Scientist: One threonine in a loop of the target is touched by both chains of the starting antibody Fv. The target is a cytochrome c domain-containing protein from Bacteroidota, or possibly one domain of it.

Target sequence: MKIRISIVILGFIMMSSCDYHVIQQEVLPPIEQDVSFSTDVVPIFSAQECTNCHDGTNPATSLNLLPEAAYNSIIGSGYADTTDAAGSVIYYYPLPTGTHFKRYTSQQAQFVFTWIEQGALDN

Starting Fv: VH: EVQLVQSGAEVKKPGESLKISCKASGYSFTDYAIGWVRQMPGKGLEWMGIINPEEGLTRYSPSFQGQVTISADKSISTAYLQWSSLKASDTAMYYCARGGEPGGGFAYWGQGTLVTVSS VL: DIQMTQSPSSLSASVGDRVTITCQASQDIYFVLNWYQQKPGKAPKLLIYDADNLETGVPSRFSGSGSGTDFTLTISSLQPEDIATYYCQQERGNKPWTFGQGTKVEIK

In silico complex, binder last:
Amino acid sequence: MKIRISIVILGFIMMSSCDYHVIQQEVLPPIEQDVSFSTDVVPIFSAQECTNCHDGTNPATSLNLLPEAAYNSIIGSGYADTTDAAGSVIYYYPLPTGTHFKRYTSQQAQFVFTWIEQGALDN
Amino acid sequence: EVQLVQSGAEVKKPGESLKISCKASGYSFTDYAIGWVRQMPGKGLEWMGIINPEEGLTRYSPSFQGQVTISADKSISTAYLQWSSLKASDTAMYYCARGGEPGGGFAYWGQGTLVTVSS
Amino acid sequence: DIQMTQSPSSLSASVGDRVTITCQASQDIYFVLNWYQQKPGKAPKLLIYDADNLETGVPSRFSGSGSGTDFTLTISSLQPEDIATYYCQQERGNKPWTFGQGTKVEIK
Repeated sequence: MKIRISIVILGFIMMSSCDYHVIQQEVLPPIEQDVSFSTDVVPIFSAQECTNCHDGTNPATSLNLLPEAAYNSIIGSGYADTTDAAGSVIYYYPLPTGTHFKRYTSQQAQFVFTWIEQGALDN
Repeated sequence: EVQLVQSGAEVKKPGESLKISCKASGYSFTDYAIGWVRQMPGKGLEWMGIINPEEGLTRYSPSFQGQVTISADKSISTAYLQWSSLKASDTAMYYCARGGEPGGGFAYWGQGTLVTVSS
Repeated sequence: DIQMTQSPSSLSASVGDRVTITCQASQDIYFVLNWYQQKPGKAPKLLIYDADNLETGVPSRFSGSGSGTDFTLTISSLQPEDIATYYCQQERGNKPWTFGQGTKVEIK
């Protein structure tokens, strides 16, 4: 019955077994700063090896995610919809819970989502 | 060489719990998500949900949210589908499936687990 | 939710016939549409991914086309081993993934 005292004082310390779900949620806090396409988004594509196939030479796809081509390719394909960030192909298709074999981490996906919500700027 | 081997058929009564498994081999388990698909007798395919084993992230179809639990154990390369209280309407074939290369879709499928729930 | 409607629900054709199955999405799904073959008592088999890409090991008589809301699976010359039920499936992101109701293909 004294476990409530520990919970009331600080949920971080005495709720360690309950905090598992809370800690997992806390890995993805809202991004409140401006997201830069060139410095925050573009590096994701090489880090997750998207550019191994999306390099302008693969006949199976027209999407080119190399730094110098990525913005125009994403916008020109219609894969960033600023009125529906969650429904944007560049965001949802490589989600961690998708079937595409090269996928974002949850944090990377959040940067892509936020970039689109902020207007999908070439910044 | 990629294989998904599911646990054997189950005969259960309403109200019982059940956990069925999908053991993966031939690839790095945490590199791909595992989905679950239901097929009721004589019916089509229904997507139930999917798990990313690396992060433990799940996503469910609304029809199955709160009805089943999808989980994975990375140490033995195994995904699970679990009910806390089976209903007769849970009688179906259940498949696990993995994404392919290079694109989307479920390229690899388990052999299926038949679950029969009857009084 | 995105509803996937296949046409026809079933068909009979002769060996060598060209067979066309259509799939219509209730909302734009871009290219994120897959086709599966399922034979009785077997797991589904991926045939086509992302609207028009042939999965490795699938015979070249199978092809896919379409984008947006209207998609087609074509078997250029039906073979006896193609007797199966065919399903389309959409994988658009924040929405539940859904299959079409299936199209049963039989030989006359």

Colleague: That is Thr99. All structures and binding changes here are computed, not measured. H: and L: mark the heavy and light chains, numbered sequentially rather than by an antibody scheme, and unprefixed residues belong to the target. Each candidate is compared with the parent, the best design so far.

Scientist: After H:P102Y+L:G93Y, does the Fv bind more or less avidly?

Colleague: Less avidly, the prediction says. L:Tyr93 gains contact with Tyr92 and Leu95, but H:Tyr102 loses the proline's backbone hydrogen bond to His100 and its fit against Phe101. H:Glu101 also leaves Phe101. Those losses may outweigh the gain, though neither substitution is tested alone.

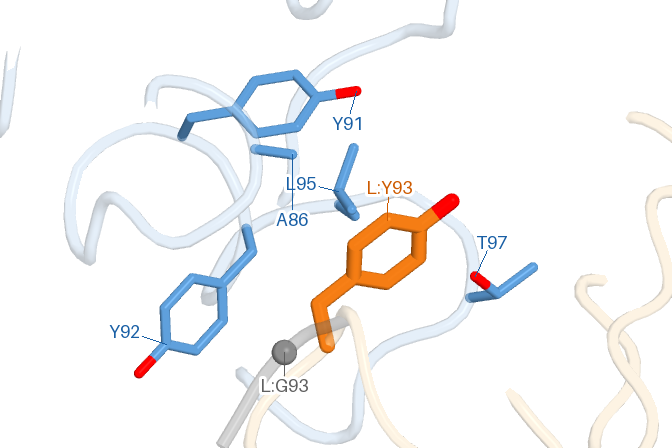
L:G93Y near Tyr92, Leu95 and Thr97, with the old side chain gray, the new one orange and target residues blue. Here and below, any dashes link polar atoms that lie close in one sampled model; some don't hold up in repeat predictions, and the text doesn't count them.

Scientist: What consequence does H:E101G+H:P102I have?

Colleague: Essentially none is predicted. Both CDR-H3 positions lose their packing against Phe101, but H:Ile102 keeps the backbone bond to His100, and H:Gly100 gains one to Thr99, perhaps compensating.

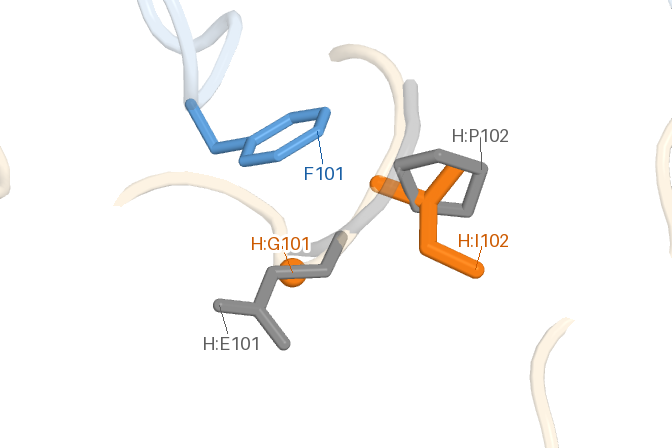
H:E101G+H:P102I beside Phe101.

Scientist: Which way does L:E91V shift affinity?

Colleague: Downward, in the model. L:Glu91, in CDR-L3, lies against Thr99 and hydrogen-bonds to it. Valine has no polar group to offer and only grazes Tyr92 and Tyr93. The CDR-H3 contacts also rearrange, with H:Pro102 leaving Phe101.

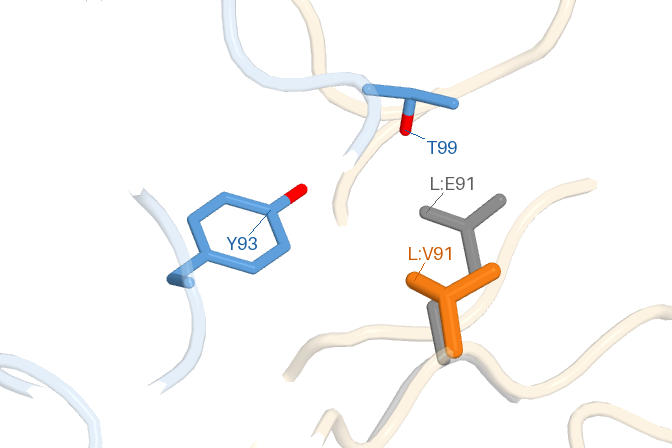
L:E91V with Tyr93 and Thr99.

Scientist: What's the verdict on L:E91N?

Colleague: Unfavorable, with weaker predicted binding. Asparagine keeps a hydrogen bond to Thr99 but loses the packing. Taken with valine, this suggests that glutamate's length or charge matters, beyond simply making the bond.

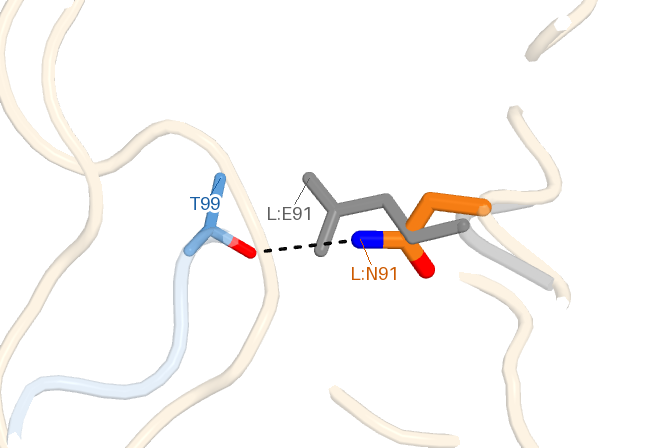
L:E91N beside Thr99.

Scientist: Does H:N52D make binding more or less avid?

Colleague: More avid, by the prediction. This CDR-H2 residue stays against Pro96 and trades a hydrogen bond to its backbone for a salt bridge with Arg103. H:Thr30 gains a backbone bond to that arginine too. Aspartate is nearly asparagine's shape, so the charge probably explains it. This becomes the parent.

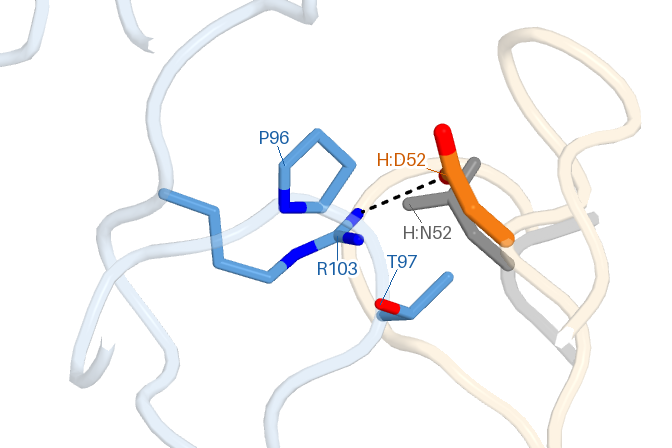
H:N52D with Pro96, Thr97 and Arg103.

Scientist: What does L:R92K do to binding?

Colleague: The computed binding hardly moves. Lysine still lies against Tyr92 but drops arginine's salt bridge with Asp84, so that bridge may be worth little. The parent stays.

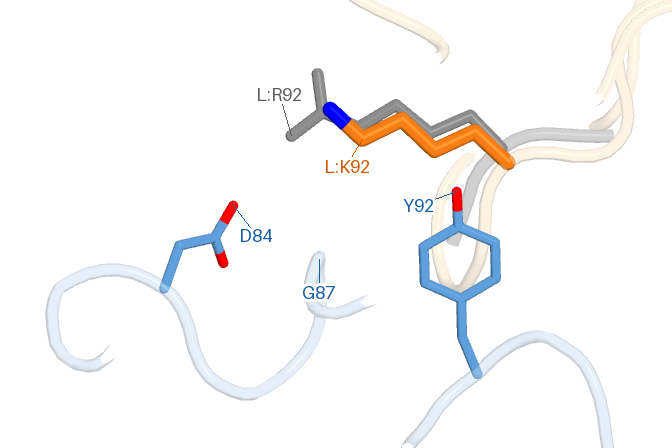
L:R92K with Asp84, Gly87 and Tyr92.

Scientist: Where does H:G103P+L:Y30I send affinity?

Colleague: Sharply down, in the prediction. H:Pro103 presses against His100, and the Fv shifts on the target, losing the backbone bonds from H:Pro102 to His100 and from H:Gly104 to Tyr93. L:Ile30, like the tyrosine, makes only glancing contact. Proline may restrict a loop that needs glycine's freedom, but the two effects aren't separated.

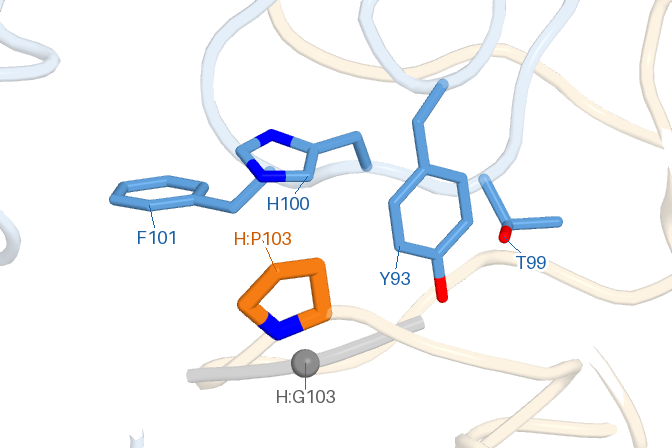
H:G103P with Tyr93, Thr99, His100 and Phe101.

Scientist: And the verdict on H:D52I?

Colleague: Strongly unfavorable for predicted binding. No reliable bound arrangement emerges, so the new contacts are unknown. Isoleucine can form neither aspartate's salt bridge nor asparagine's hydrogen bond, and its branched shape may fit poorly beside Pro96.

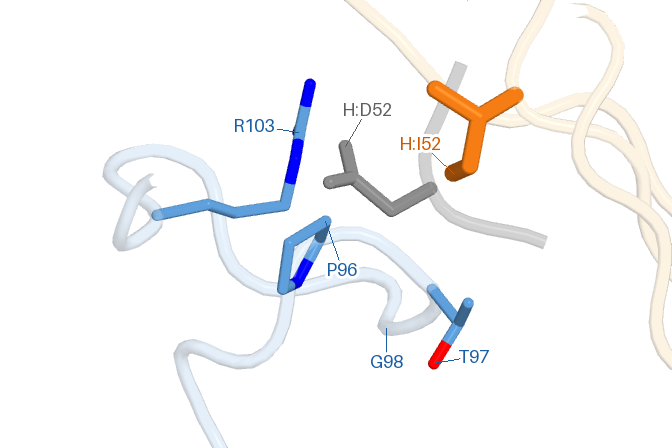
H:D52I near Pro96, Thr97 and Arg103.

Scientist: After H:D31L, is binding tighter or looser?

Colleague: Apparently neither, in the model. This CDR-H1 position bonds to Arg103 through its backbone, which leucine does equally well. H:Pro102 loses its bond to His100 without evident cost. The parent is unchanged.

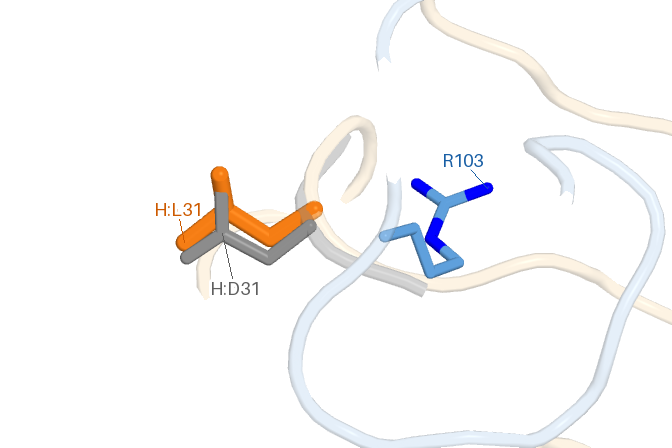
H:D31L beside Arg103.

Scientist: What follows from H:E101Y?

Colleague: No real change in expected binding. Tyrosine rests against Phe101 as glutamate does, and H:Gly100 gains a backbone bond to Thr99. Pairing the aromatic rings seems to add little.

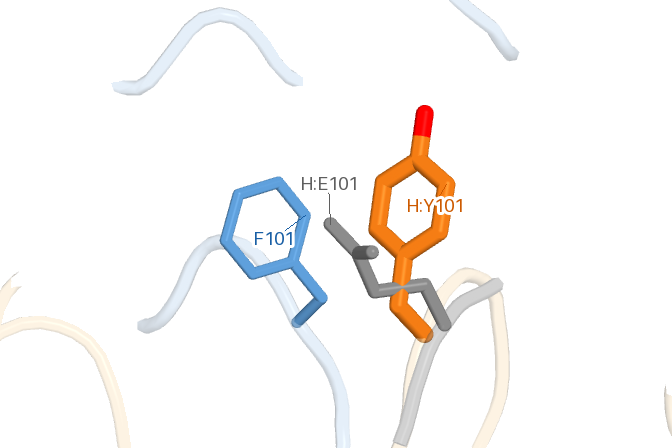
H:E101Y beside Phe101.

Scientist: In which direction does L:W97Y move affinity?

Colleague: Neither, as computed. Tryptophan covers Gly98 and Thr99, whereas tyrosine hydrogen-bonds to the backbone of Thr97. The H:Gly100 bond to Thr99 appears again, and L:Asp50 loses packing against Tyr93. It looks like an even trade, and tryptophan stays.

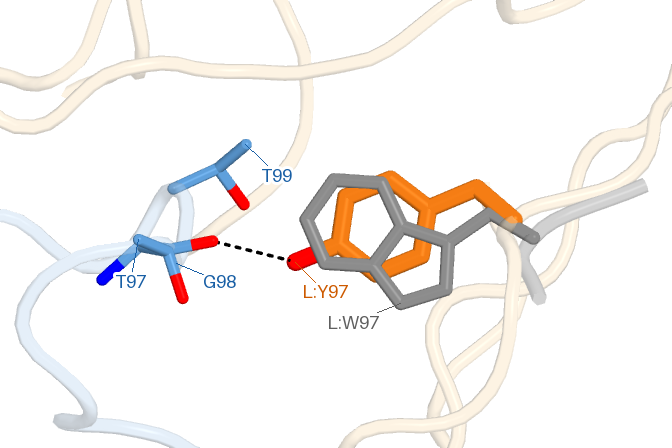
L:W97Y with Thr97, Gly98 and Thr99.

Scientist: What's the verdict on H:E101N+H:G104S?

Colleague: Favorable, with stronger predicted binding. H:Ser104 keeps glycine's backbone bond to Tyr93 and adds side-chain contact with it. H:Asn101 swaps packing against Phe101 for backbone-to-backbone bonds with Thr99 and Phe101, while H:Gly100 bonds to Thr99 and H:Gly103 to His100. CDR-H3 seems to match the target loop more closely, though this candidate can't divide the credit. Both go into the parent.

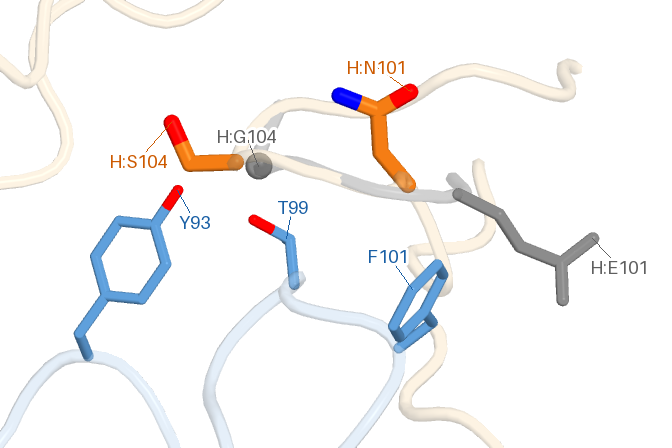
H:E101N+H:G104S with Tyr93, Thr99 and Phe101.

Scientist: With H:S104Q, does it bind more or less avidly?

Colleague: About equally, the model suggests. Glutamine reaches both Tyr93 and Thr99 but loses the backbone bond to Tyr93. H:Asn101 exchanges its backbone bonds for packing against Phe101, and H:Gly100 bonds to Phe101. The changes appear to cancel, so serine stays.

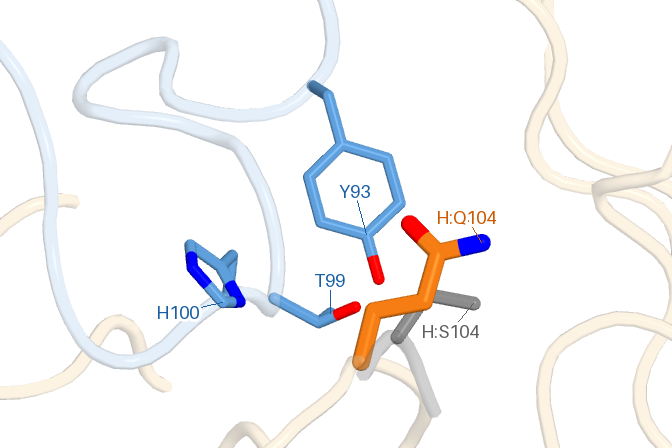
H:S104Q with Tyr93, Thr99 and His100.

Scientist: What consequence does H:I50L+L:W97Q have?

Colleague: Binding is predicted to weaken. H:Leu50 meets Thr97 as isoleucine does, but L:Gln97 only brushes Thr99, giving up the ring's cover of Gly98 and Thr99. H:Ala33 and H:Arg59 also lose contacts with Thr97. Since tyrosine is tolerated at L:97, the missing ring is a plausible cause, but leucine could share the blame.

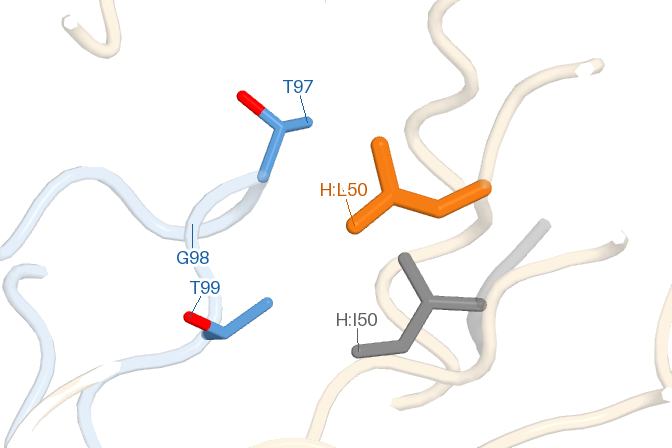
H:I50L with Thr97, Gly98 and Thr99.

Scientist: Which way does affinity go with L:Y30H?

Colleague: Upward, according to the prediction. In the parent, this CDR-L1 tyrosine only skims Gly87 and Tyr92. Histidine settles against Val89 and Tyr92 and hydrogen-bonds to Tyr92, probably because its smaller ring fits and brings a nitrogen within reach. It joins the parent.

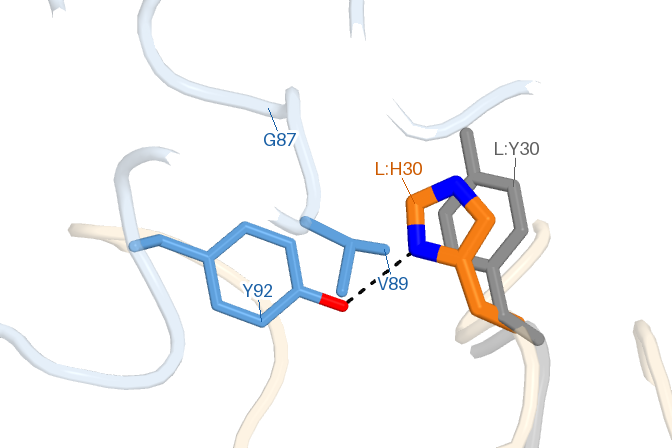
L:Y30H with Gly87, Val89 and Tyr92.

Scientist: What's the verdict on the reversion H:N101E?

Colleague: Indifferent, as modelled. Glutamate rests against Phe101 in place of asparagine's backbone bond, and H:Gly100 loses its bond to Thr99. This suggests that the earlier paired gain owes more to H:Ser104. The parent keeps asparagine.

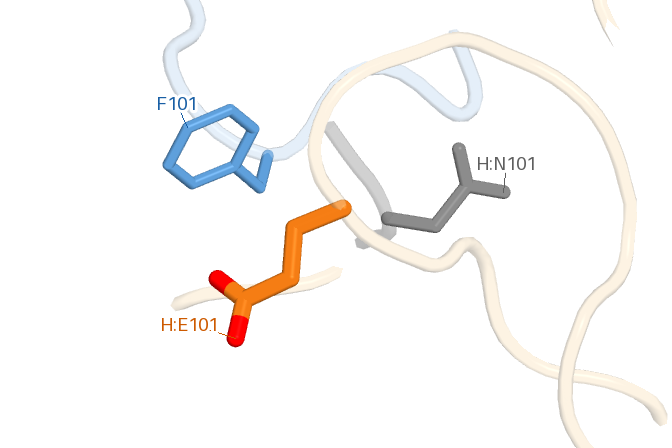
H:N101E beside Phe101.

Scientist: After H:I50A, is binding more or less avid?

Colleague: Neither, it seems from the prediction. Alanine scarcely reaches Thr97, but H:Leu57 picks up contact there and may make up for the lost isoleucine. The parent stands.

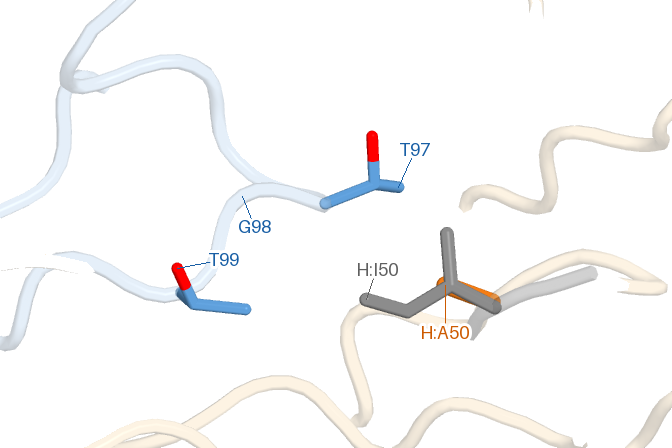
H:I50A with Thr97, Gly98 and Thr99.

Scientist: So which design comes out best?

Colleague: The one carrying H:N52D+H:E101N+H:G104S+L:Y30H. Its predicted binding is far better than the starting Fv's, and its interface is modelled with confidence.

Final Fv: VH: EVQLVQSGAEVKKPGESLKISCKASGYSFTDYAIGWVRQMPGKGLEWMGIIDPEEGLTRYSPSFQGQVTISADKSISTAYLQWSSLKASDTAMYYCARGGNPGSGFAYWGQGTLVTVSS VL: DIQMTQSPSSLSASVGDRVTITCQASQDIHFVLNWYQQKPGKAPKLLIYDADNLETGVPSRFSGSGSGTDFTLTISSLQPEDIATYYCQQERGNKPWTFGQGTKVEIK

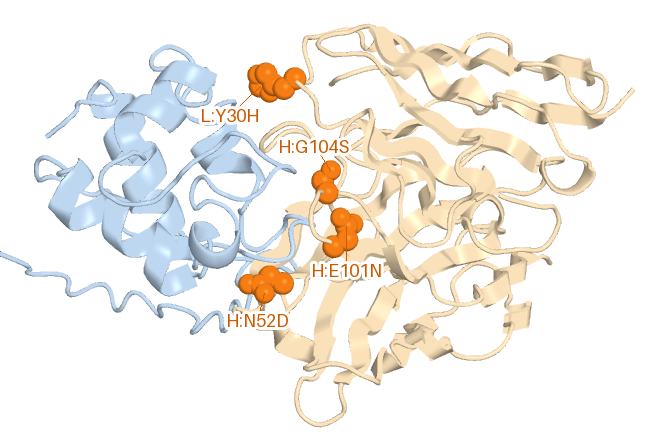
The final complex, with the target pale blue, the binder pale orange and side chains that differ from the start as orange spheres.

Scientist: What does this target want from a binder?

Colleague: The predictions favor a close fit along the loop from Pro96 to Arg103. That means aspartate at H:52 to pair with Arg103, glutamate at L:91 against Thr99, and probably an aromatic ring at L:97. CDR-H3 follows the loop largely through backbone hydrogen bonds, with serine or glutamine at H:104 meeting Tyr93.

On the helical patch of Val89, Tyr92 and Tyr93, they favor a compact polar ring at L:30, alongside the nonpolar L:Phe31 and L:Val32, which go untested. There is latitude at H:31, H:50 and H:101, and lysine serves at L:92.

They argue against isoleucine at H:52 and against shortening and neutralizing L:Glu91. Tyrosine at H:102, proline at H:103 and glutamine at L:97 also call for caution, though each appears only alongside a second substitution.